The target is a DUF1285 domain-containing protein from Myxococcia.

Target sequence, possibly a single domain: MKPGDHPEFFRFPAPPGRSRESTIRLDAEGRFFHDDEPVEHAKLADAMHAWIARHPDDGRYILTNGYDWTYFTVDDVPYFVRTVARDPQGAVVLTLSDGTREELDPSTLREGPGGELRLQVKAAAAGGPFDAKLTRHAQTTLGELLTEGPDGGPVLEHRGDRIPLRF

Starting nanobody, numbered sequentially along the chain: QVQLVESGGGLVQAGGSLRLSCVVSGSDISNAIMGWYRQAPGKQRELVAAILPYGLTFYVDSVKGRFTISKDNAKKTVYLQMNSLKPEDTADYFCNLRRGRRTGRDVWGQGTQVTVSS

Modelled complex:
């Protein structure tokens, strides 16, 4: 059990001379910045994606590795869908920006202001669900899984169900 | 002028331990991302561990559980405690200070050699 498994951990005051606020920012394209410099090392950036959580009291986004934490800025959404695939059971499975996999919940799928697809992920996590959006690559792949419905609109087959997509 | 000086390398038998130190002069380190990198002969320099100013630490899988990065802001020193050393840990180890936008790009030390005998 890590200290961060207990909500009271996030209520302890910062050590002397340290702020709980940071200059870390996740931009709308899923890139991390610190002091306006991109975090370009892939493995560190992947770890930072895995550190995303919400503070239990105020719901603000934090980064935590379970042993310490800080608030950070999220410009748009905290998670990004990197890949989309259908598994042998016909379920649409997502690979997220933190490297985890989960099944699409089609009921949360919606179109964003720029035409990008958005959804919710991590419904079972503490502080969940979280907003996510498809990368351009993932959106192209999802499009390849669509079929045409009776009215000419796109249909997603998911676990044997035919789900019409709005817009 | 910011300078980084590594020390603590040497020859050690497999299973042994070493503690690397990196003393920073010319800059405060409390708000910096700092890291340890290593370069084995004929290989590219690779990140081993990083420490962010907020107590957040990162380790590559090959050293996780064996290496610990830490820092002492008052002494402007970053440490890498290396336990359970393996021959594949043999490399030059470099301290890195990731600079902010106004100060340019990264600052590197000259390195310290770690040799792990079988």
């Amino acid at each position: 059990m890590k200290p961060g498994d207990h909500p009271e951990f996030f209520r302890f005051p910062a050590p002397p001379g340290r702020s709980r606020e940071s200059t870390i920012r996740l931009d709308a394209e899923g890139r991390f910045f610190h002091d306006d410099e991109p975090v370009e090392h892939a493995k560190l950036a992947d770890a930072m994606h895995a550190w995303i959580a919400r503070h239990p009291d105020d719901g603000r986004y934090i980064l935590t590795n379970g042993y310490d934490w800080t608030y950070f800025t999220v410009d748009d959404v905290p998670y990004f869908v990197r890949t989309v695939a259908r598994d042998p059971q016909g379920a649409v499975v997502l690979t997220l920006s933190d490297g985890t996999r989960e099944e699409l919940d089609p009921s949360t799928l919606r179109e964003g202001p720029g035409g990008e697809l958005r959804l919710q992920v991590k419904a079972a996590a503490a502080g969940g669900p979280f907003d996510a959006k498809l990368t351009r690559h993932a959106q192209t792949t999802l499009g390849e899984l669509l079929t045409e419905g009776p009215d000419g609109g796109p249909v997603l087959e998911h676990r044997g169900d035919r789900i019409p997509l709005r817009f | 002028q910011v300078q980084l000086v590594e020390s603590g390398g040497g020859l050690v038998q497999a299973g042994g331990s070493l503690r690397l130190s990196c003393v920073v002069s010319g800059s405060d380190i409390s708000n910096a991302i700092m890291g340890w990198y290593r370069q084995a002969p004929g290989k590219q320099r690779e990140l081993v561990a990083a420490i962010l100013p907020y107590g957040l630490t990162f380790y590559v899988d090959s050293v996780k559980g064996r290496f610990t990065i830490s820092k002492d802001n008052a002494k402007k020193t970053v440490y890498l405690q290396m336990n359970s050393l393996k021959p594949e840990d043999t490399a030059d180890y470099f301290c890195n200070l990731r600079r902010g936008r106004r100060t340019g790009r990264d600052v590197w030390g000259q390195g310290t050699q770690v040799t792990v005998s079988s």

All structures and outcomes here are a structural model's predictions, plausible but not verified by measurement.

## Design 1: N31D

Problem: Up, down, or flat: predicted binding after N31D, in the binder's CDR1?

Solution: Flat. Binder N31 only grazes target H34 and D35, while D31 makes a backbone hydrogen bond to H34. Such a bond needs no particular side chain, so the new charge may add little. The parent sequence, meaning the best design so far, keeps N31.

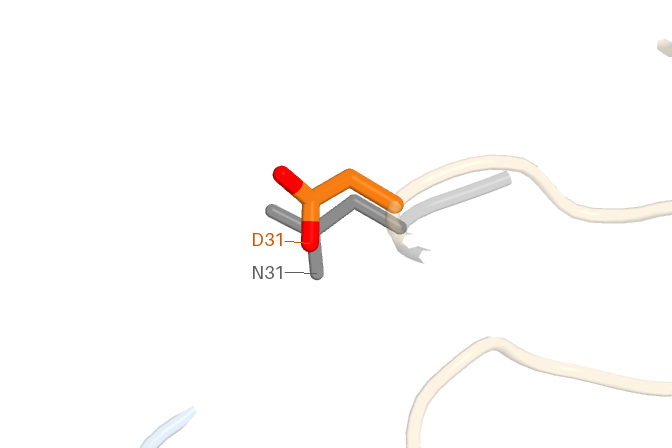
N31D, with the old side chain gray and the new one orange; target residues, blue in these close-ups, are too distant to appear here. In every panel, a dashed line is a polar contact in that particular model; a bond that most other predictions lack is treated as absent in the text.

## Design 2: L56R

Problem: Which direction does predicted binding move with L56R, in CDR2?

Solution: Steeply downward, and the model cannot place the binder reliably. Binder L56 nestles against target W51, L63, T64 and N65. Arginine is longer and charged, and probably fits poorly beside the greasy tryptophan and leucine. L56 stays.

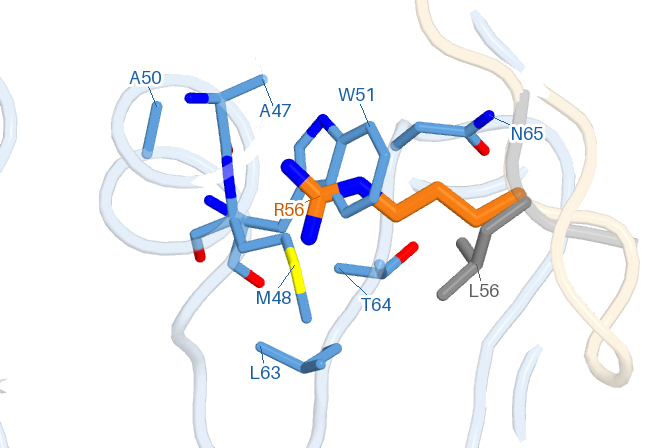
L56R laid onto the earlier design's pose, with target residues including W51, L63, T64 and N65.

## Design 3: G100S/R101L

Problem: Does G100S/R101L, in CDR3, make the binder less sticky toward the target in the model?

Solution: Yes, less sticky. Binder G100 and R101 each brush target E37, and neither replacement holds a steady contact. Losing glycine's flexibility or a positive charge near that glutamate could be responsible, but the two cannot be separated. Neither edit is kept.

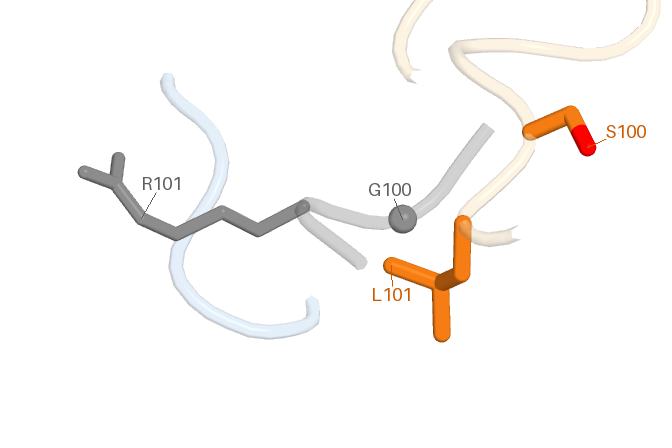
G100S/R101L, with the old binder laid onto the new pose and no target residue near enough to draw.

## Design 4: Y54G/R101K

Problem: Is Y54G/R101K, spanning CDR2 and CDR3, a predicted gain or loss for binding, in your view?

Solution: Seemingly a gain. Binder Y54 rests on target S22 and T70, whereas G54 only skims R18, S19, D68, W69 and T70. Its neighbors make new contacts: binder P53 with target S22 and I24, and binder L56 with target D68, although binder F58 loses target W51. Removing the ring may let CDR2 settle closer.

In CDR3, R101's faint touch on target E37 gives way to K101 lying against target D35, with a backbone hydrogen bond. Either edit could account for the gain, and both enter the parent sequence.

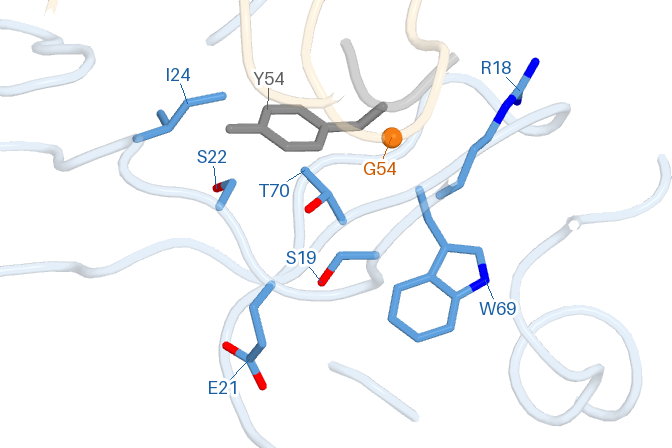
Y54G, with target residues including R18, S19, S22, I24, W69 and T70.

## Design 5: A32S

Problem: Does A32S, in CDR1, weaken predicted binding?

Solution: Yes, it does. Alanine and serine both make only glancing contact with target H34, so the contacts do not explain the loss. The added hydroxyl may disturb the loop's own shape. A32 stays.

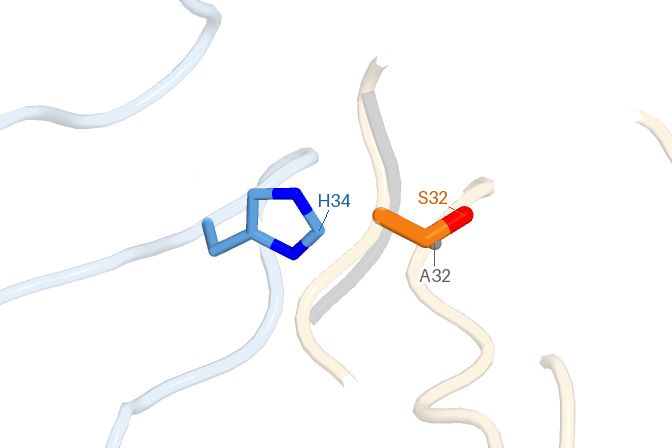
A32S beside target H34.

## Design 6: L56Y

Problem: After L56Y, is the binder expected to bind more or less avidly?

Solution: Far less avidly, it seems, with no dependable pose. Binder L56 now lies against target W51, L63, T64, N65 and D68. Tyrosine and arginine differ in chemistry, but both are larger than leucine and carry polar tips, which suggests a snug site suited to a compact hydrophobic group. The parent sequence is unchanged.

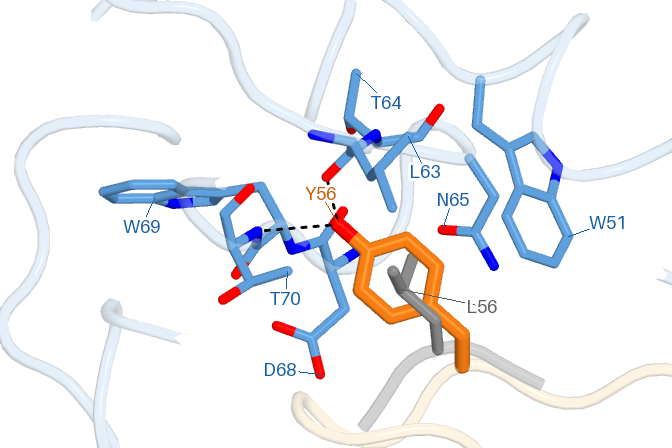
L56Y, with target residues including W51, L63, T64, N65 and D68.

## Design 7: R99G/G100L

Problem: Up, down, or flat: modelled binding after R99G/G100L, in CDR3?

Solution: Down. Binder R99 lies along target E37 and forms salt bridges with E37 and E40, while G99 hardly reaches E37. Binder L100 sits more firmly on target D35 than glycine does, and binder K101 gains a salt bridge to target D36. These additions apparently fail to replace arginine's hold on the acidic loop, though neither edit is tested alone. Both are dropped.

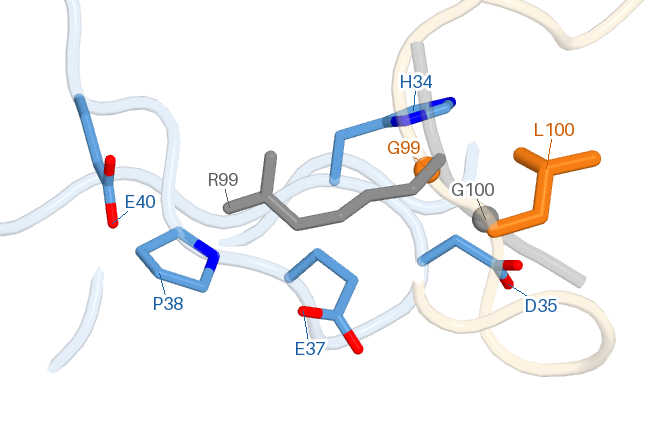
R99G/G100L, with target H34, D35, E37, P38 and E40.

## Design 8: P53I/F58L

Problem: Which direction does computed binding move with P53I/F58L, both in CDR2?

Solution: Sharply downward, and no trustworthy pose emerges. In the parent sequence, binder P53 contacts target S22, I24 and H34, and binder F58 covers target H41 and the helix residues K43, L44 and A47. Isoleucine lacks proline's backbone constraint, and leucine lacks phenylalanine's broad, flat face. Either change could unseat the loop, and neither is kept.

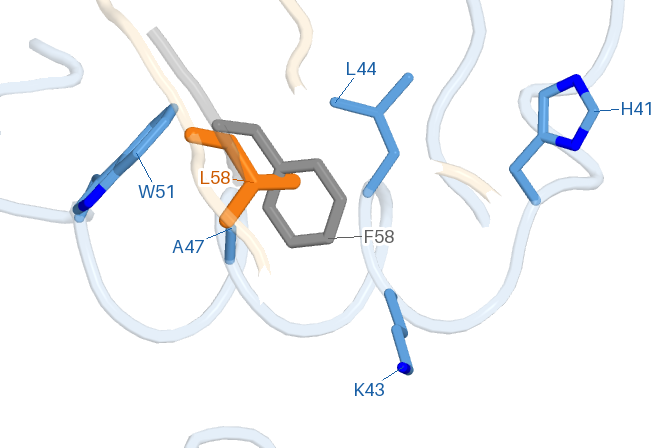
F58L, with target H41, K43, L44, A47 and W51.

## Design 9: I33L/F58L

Problem: If you can, please tell me: does I33L/F58L make the binder less sticky in the model?

Solution: Yes, much less sticky, and the model finds no convincing placement. Binder I33, in CDR1, leans on target H34, and leucine branches at a different carbon. Binder F58 again gives up the ring that covers the target helix. F58L is common to this design and the last, which makes it a suspect without proving it the cause. I33 and F58 stay.

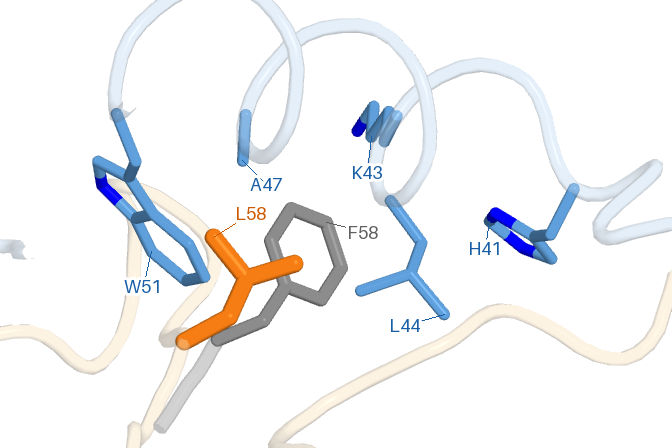
F58L, with target H41, K43, L44, A47 and W51.

## Design 10: A32T/G100L

Problem: Would you call A32T/G100L a predicted gain or loss for binding?

Solution: Seemingly a large loss. Binder T32 grazes target H34 just as alanine does, while L100 loses G100's light touch on target D35. Elsewhere, binder P53 leaves target S22, and binder K101 loses its backbone hydrogen bond to D35. The added bulk may shift the loops, but this pair alone cannot show which edit matters. Both are discarded.

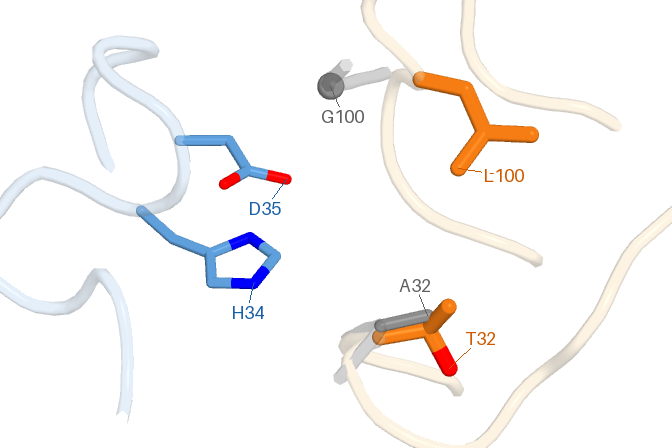
A32T/G100L, with target H34 and D35.

## Design 11: S30T/L52E

Problem: Does S30T/L52E weaken modelled binding?

Solution: Yes, severely, leaving the pose uncertain. Binder S30, in CDR1, scarcely meets target G17, whereas binder L52, in CDR2, presses on target L44 and M48. Burying a glutamate against those hydrophobic helix residues would be costly, so L52E is the likelier cause, although it is not isolated. The parent sequence stands.

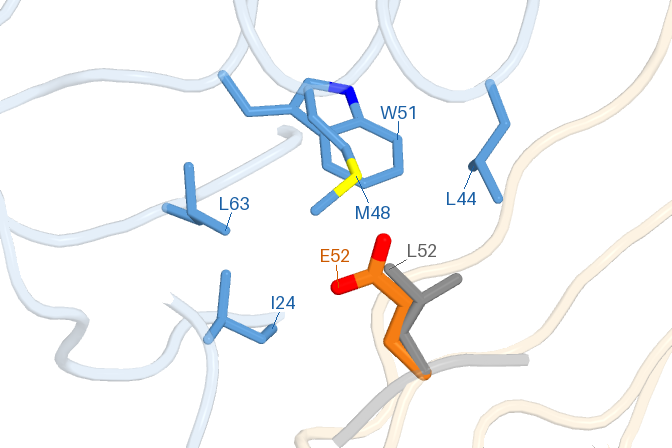
L52E, with target I24, L44, M48, W51 and L63.

## Design 12: R98E

Problem: After R98E, in CDR3, is the binder predicted to bind more or less avidly?

Solution: Much less avidly, it seems. Binder R98 hydrogen-bonds to the backbone of target H34, E37 and P38 and lies against E37. Glutamate cannot donate those bonds and brings negative charge to an acidic loop; E98 merely brushes target E40.

Binder R99 also loses its packing and salt bridge with E37, and binder L52 leaves target L44. A new backbone hydrogen bond from binder T57 to target N65 and renewed contact between binder F58 and target W51 evidently do not compensate. R98 stays.

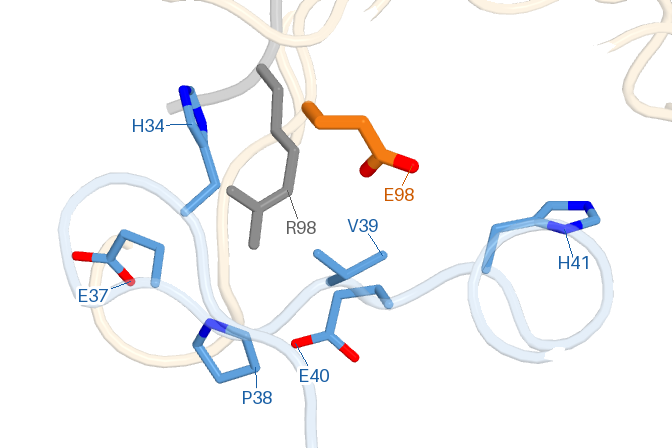
R98E, with target H34, E37, P38, V39, E40 and H41.

## Design 13: A32T

Problem: Up, down, or flat: predicted binding after A32T alone?

Solution: Far down, so A32T needs no help from G100L to cause a large loss. The slight contact with target H34 persists, but binder R99 loses its packing and salt bridge with target E37, and binder K101 loses its backbone hydrogen bond to target D35. Position 32 may help position CDR3 indirectly, with branched threonine more disruptive than serine. Alanine is retained.

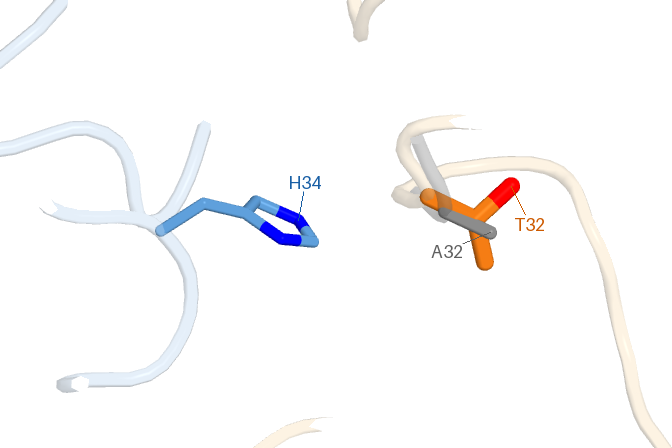
A32T beside target H34.

## Design 14: G55D

Problem: Which direction does predicted binding move with G55D, in CDR2?

Solution: Upward. Binder G55 only just reaches target R18 and D68, whereas D55 lies against R18 and forms a salt bridge with it. The aspartate also comes close to the like charge of target D68, but the attraction appears to outweigh that repulsion. G55D joins the parent sequence.

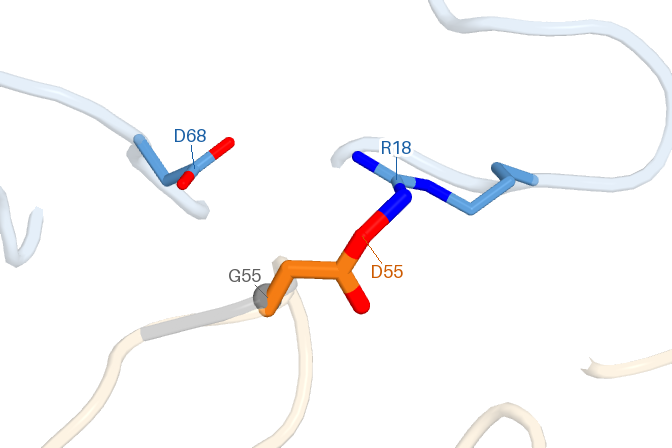
G55D, with target R18 and D68.

## Design 15: A32G/D55P

Problem: Does A32G/D55P make the binder less sticky toward the target in the model?

Solution: Yes, far less sticky. Binder P55 only skims target R18 and D68, forfeiting the salt bridge, while G32 grazes target H34 as alanine does. Binder P53 loses H34, and binder R99 loses its hold on target E37.

Binder G54 gains a backbone hydrogen bond to target R20, and binder K101 gains a backbone-to-backbone bond with target D35 and contact with D36, apparently without making up the difference. The missing charge and a looser CDR1 could both contribute. Neither edit is kept.

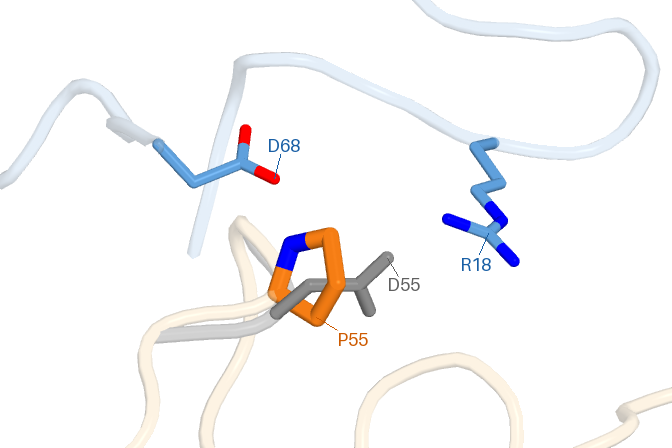
D55P, with target R18 and D68.

## Design 16: A32F/F58N

Problem: Would you kindly tell me whether A32F/F58N is a predicted gain or loss for binding?

Solution: Seemingly a heavy loss, with no reliable pose. Binder A32, barely in reach of target H34, becomes a large ring at a position where even small changes fare poorly. Binder F58, which now spans target H41, K43, L44, A47 and W51, becomes small and polar. Either could be damaging, and the parent sequence is unchanged.

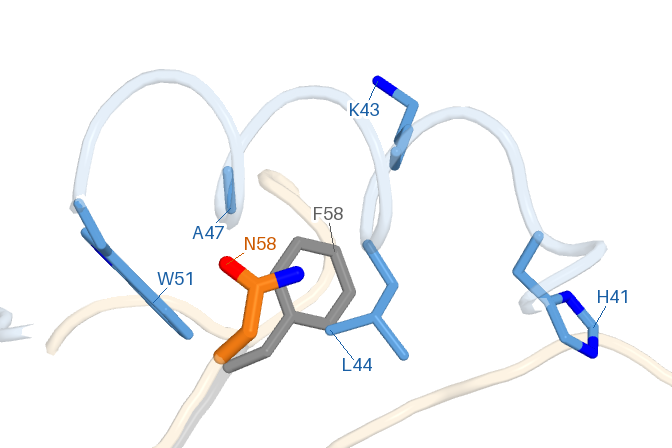
F58N, with target H41, K43, L44, A47 and W51.

## Design 17: F58N/G100P

Problem: Does F58N/G100P weaken computed binding?

Solution: Yes, it does. Binder N58 keeps target A47 and W51 but loses H41, K43 and L44. Binder P100 gives up glycine's light contacts with target D35 and E37, and binder K101 loses its backbone hydrogen bond to D35. Binder T57 gains a backbone hydrogen bond to target N65, and binder R102 a salt bridge to target D36.

Reduced helix coverage and a stiffer CDR3 may share the cost. Since a pose survives here with N58, A32F probably contributes to the previous design's larger loss. Both edits are dropped.

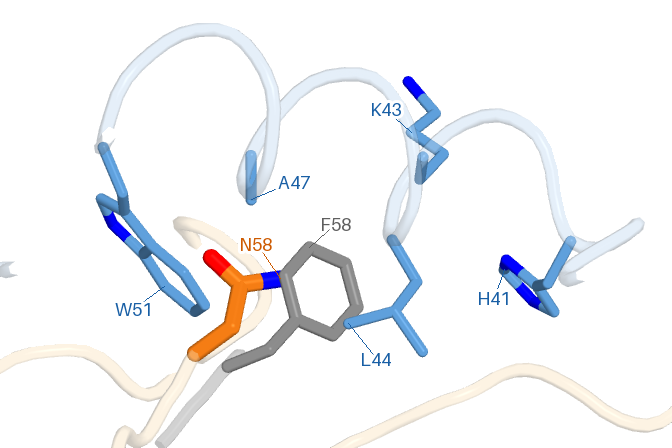
F58N, with target H41, K43, L44, A47 and W51.

## What the target wants

The best design overall is design 14, carrying Y54G/G55D/R101K. It is predicted to bind far better than the starting nanobody, with a confidently modelled interface.

Final sequence: QVQLVESGGGLVQAGGSLRLSCVVSGSDISNAIMGWYRQAPGKQRELVAAILPGDLTFYVDSVKGRFTISKDNAKKTVYLQMNSLKPEDTADYFCNLRRGKRTGRDVWGQGTQVTVSS

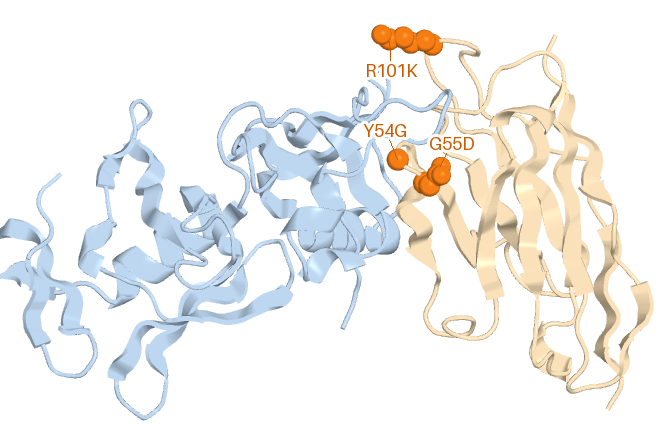
The whole final complex, with the target pale blue, the binder pale orange and the side chains that differ from the start as orange spheres.

The predictions favor a hydrophobic CDR2 against the target's helix and neighboring strands: leucine at binder 52 for target L44 and M48, leucine at 56 for W51 and L63, and phenylalanine at 58 across H41, K43, L44, A47 and W51. Binder P53, I33 and framework L47 add packing on target S22, I24, H34 and H41. The evidence is most direct at 56, since the other positions change only in pairs or not at all.

Around that core, they favor complementary charge: aspartate at binder 55 for target R18, arginine at 98 for the backbone of the target's acidic loop, and arginine at 99 for E37. Glycine at binder 54 and lysine at 101, beside target D35, are favored as a pair.

The predictions argue against large, polar-tipped residues at binder 56, acid at 98 and, less certainly, acid at 52 or losing the ring at 58. They also favor keeping A32 and G100. Both hardly touch the target, yet every design that replaces either fares worse, although G100 never changes alone.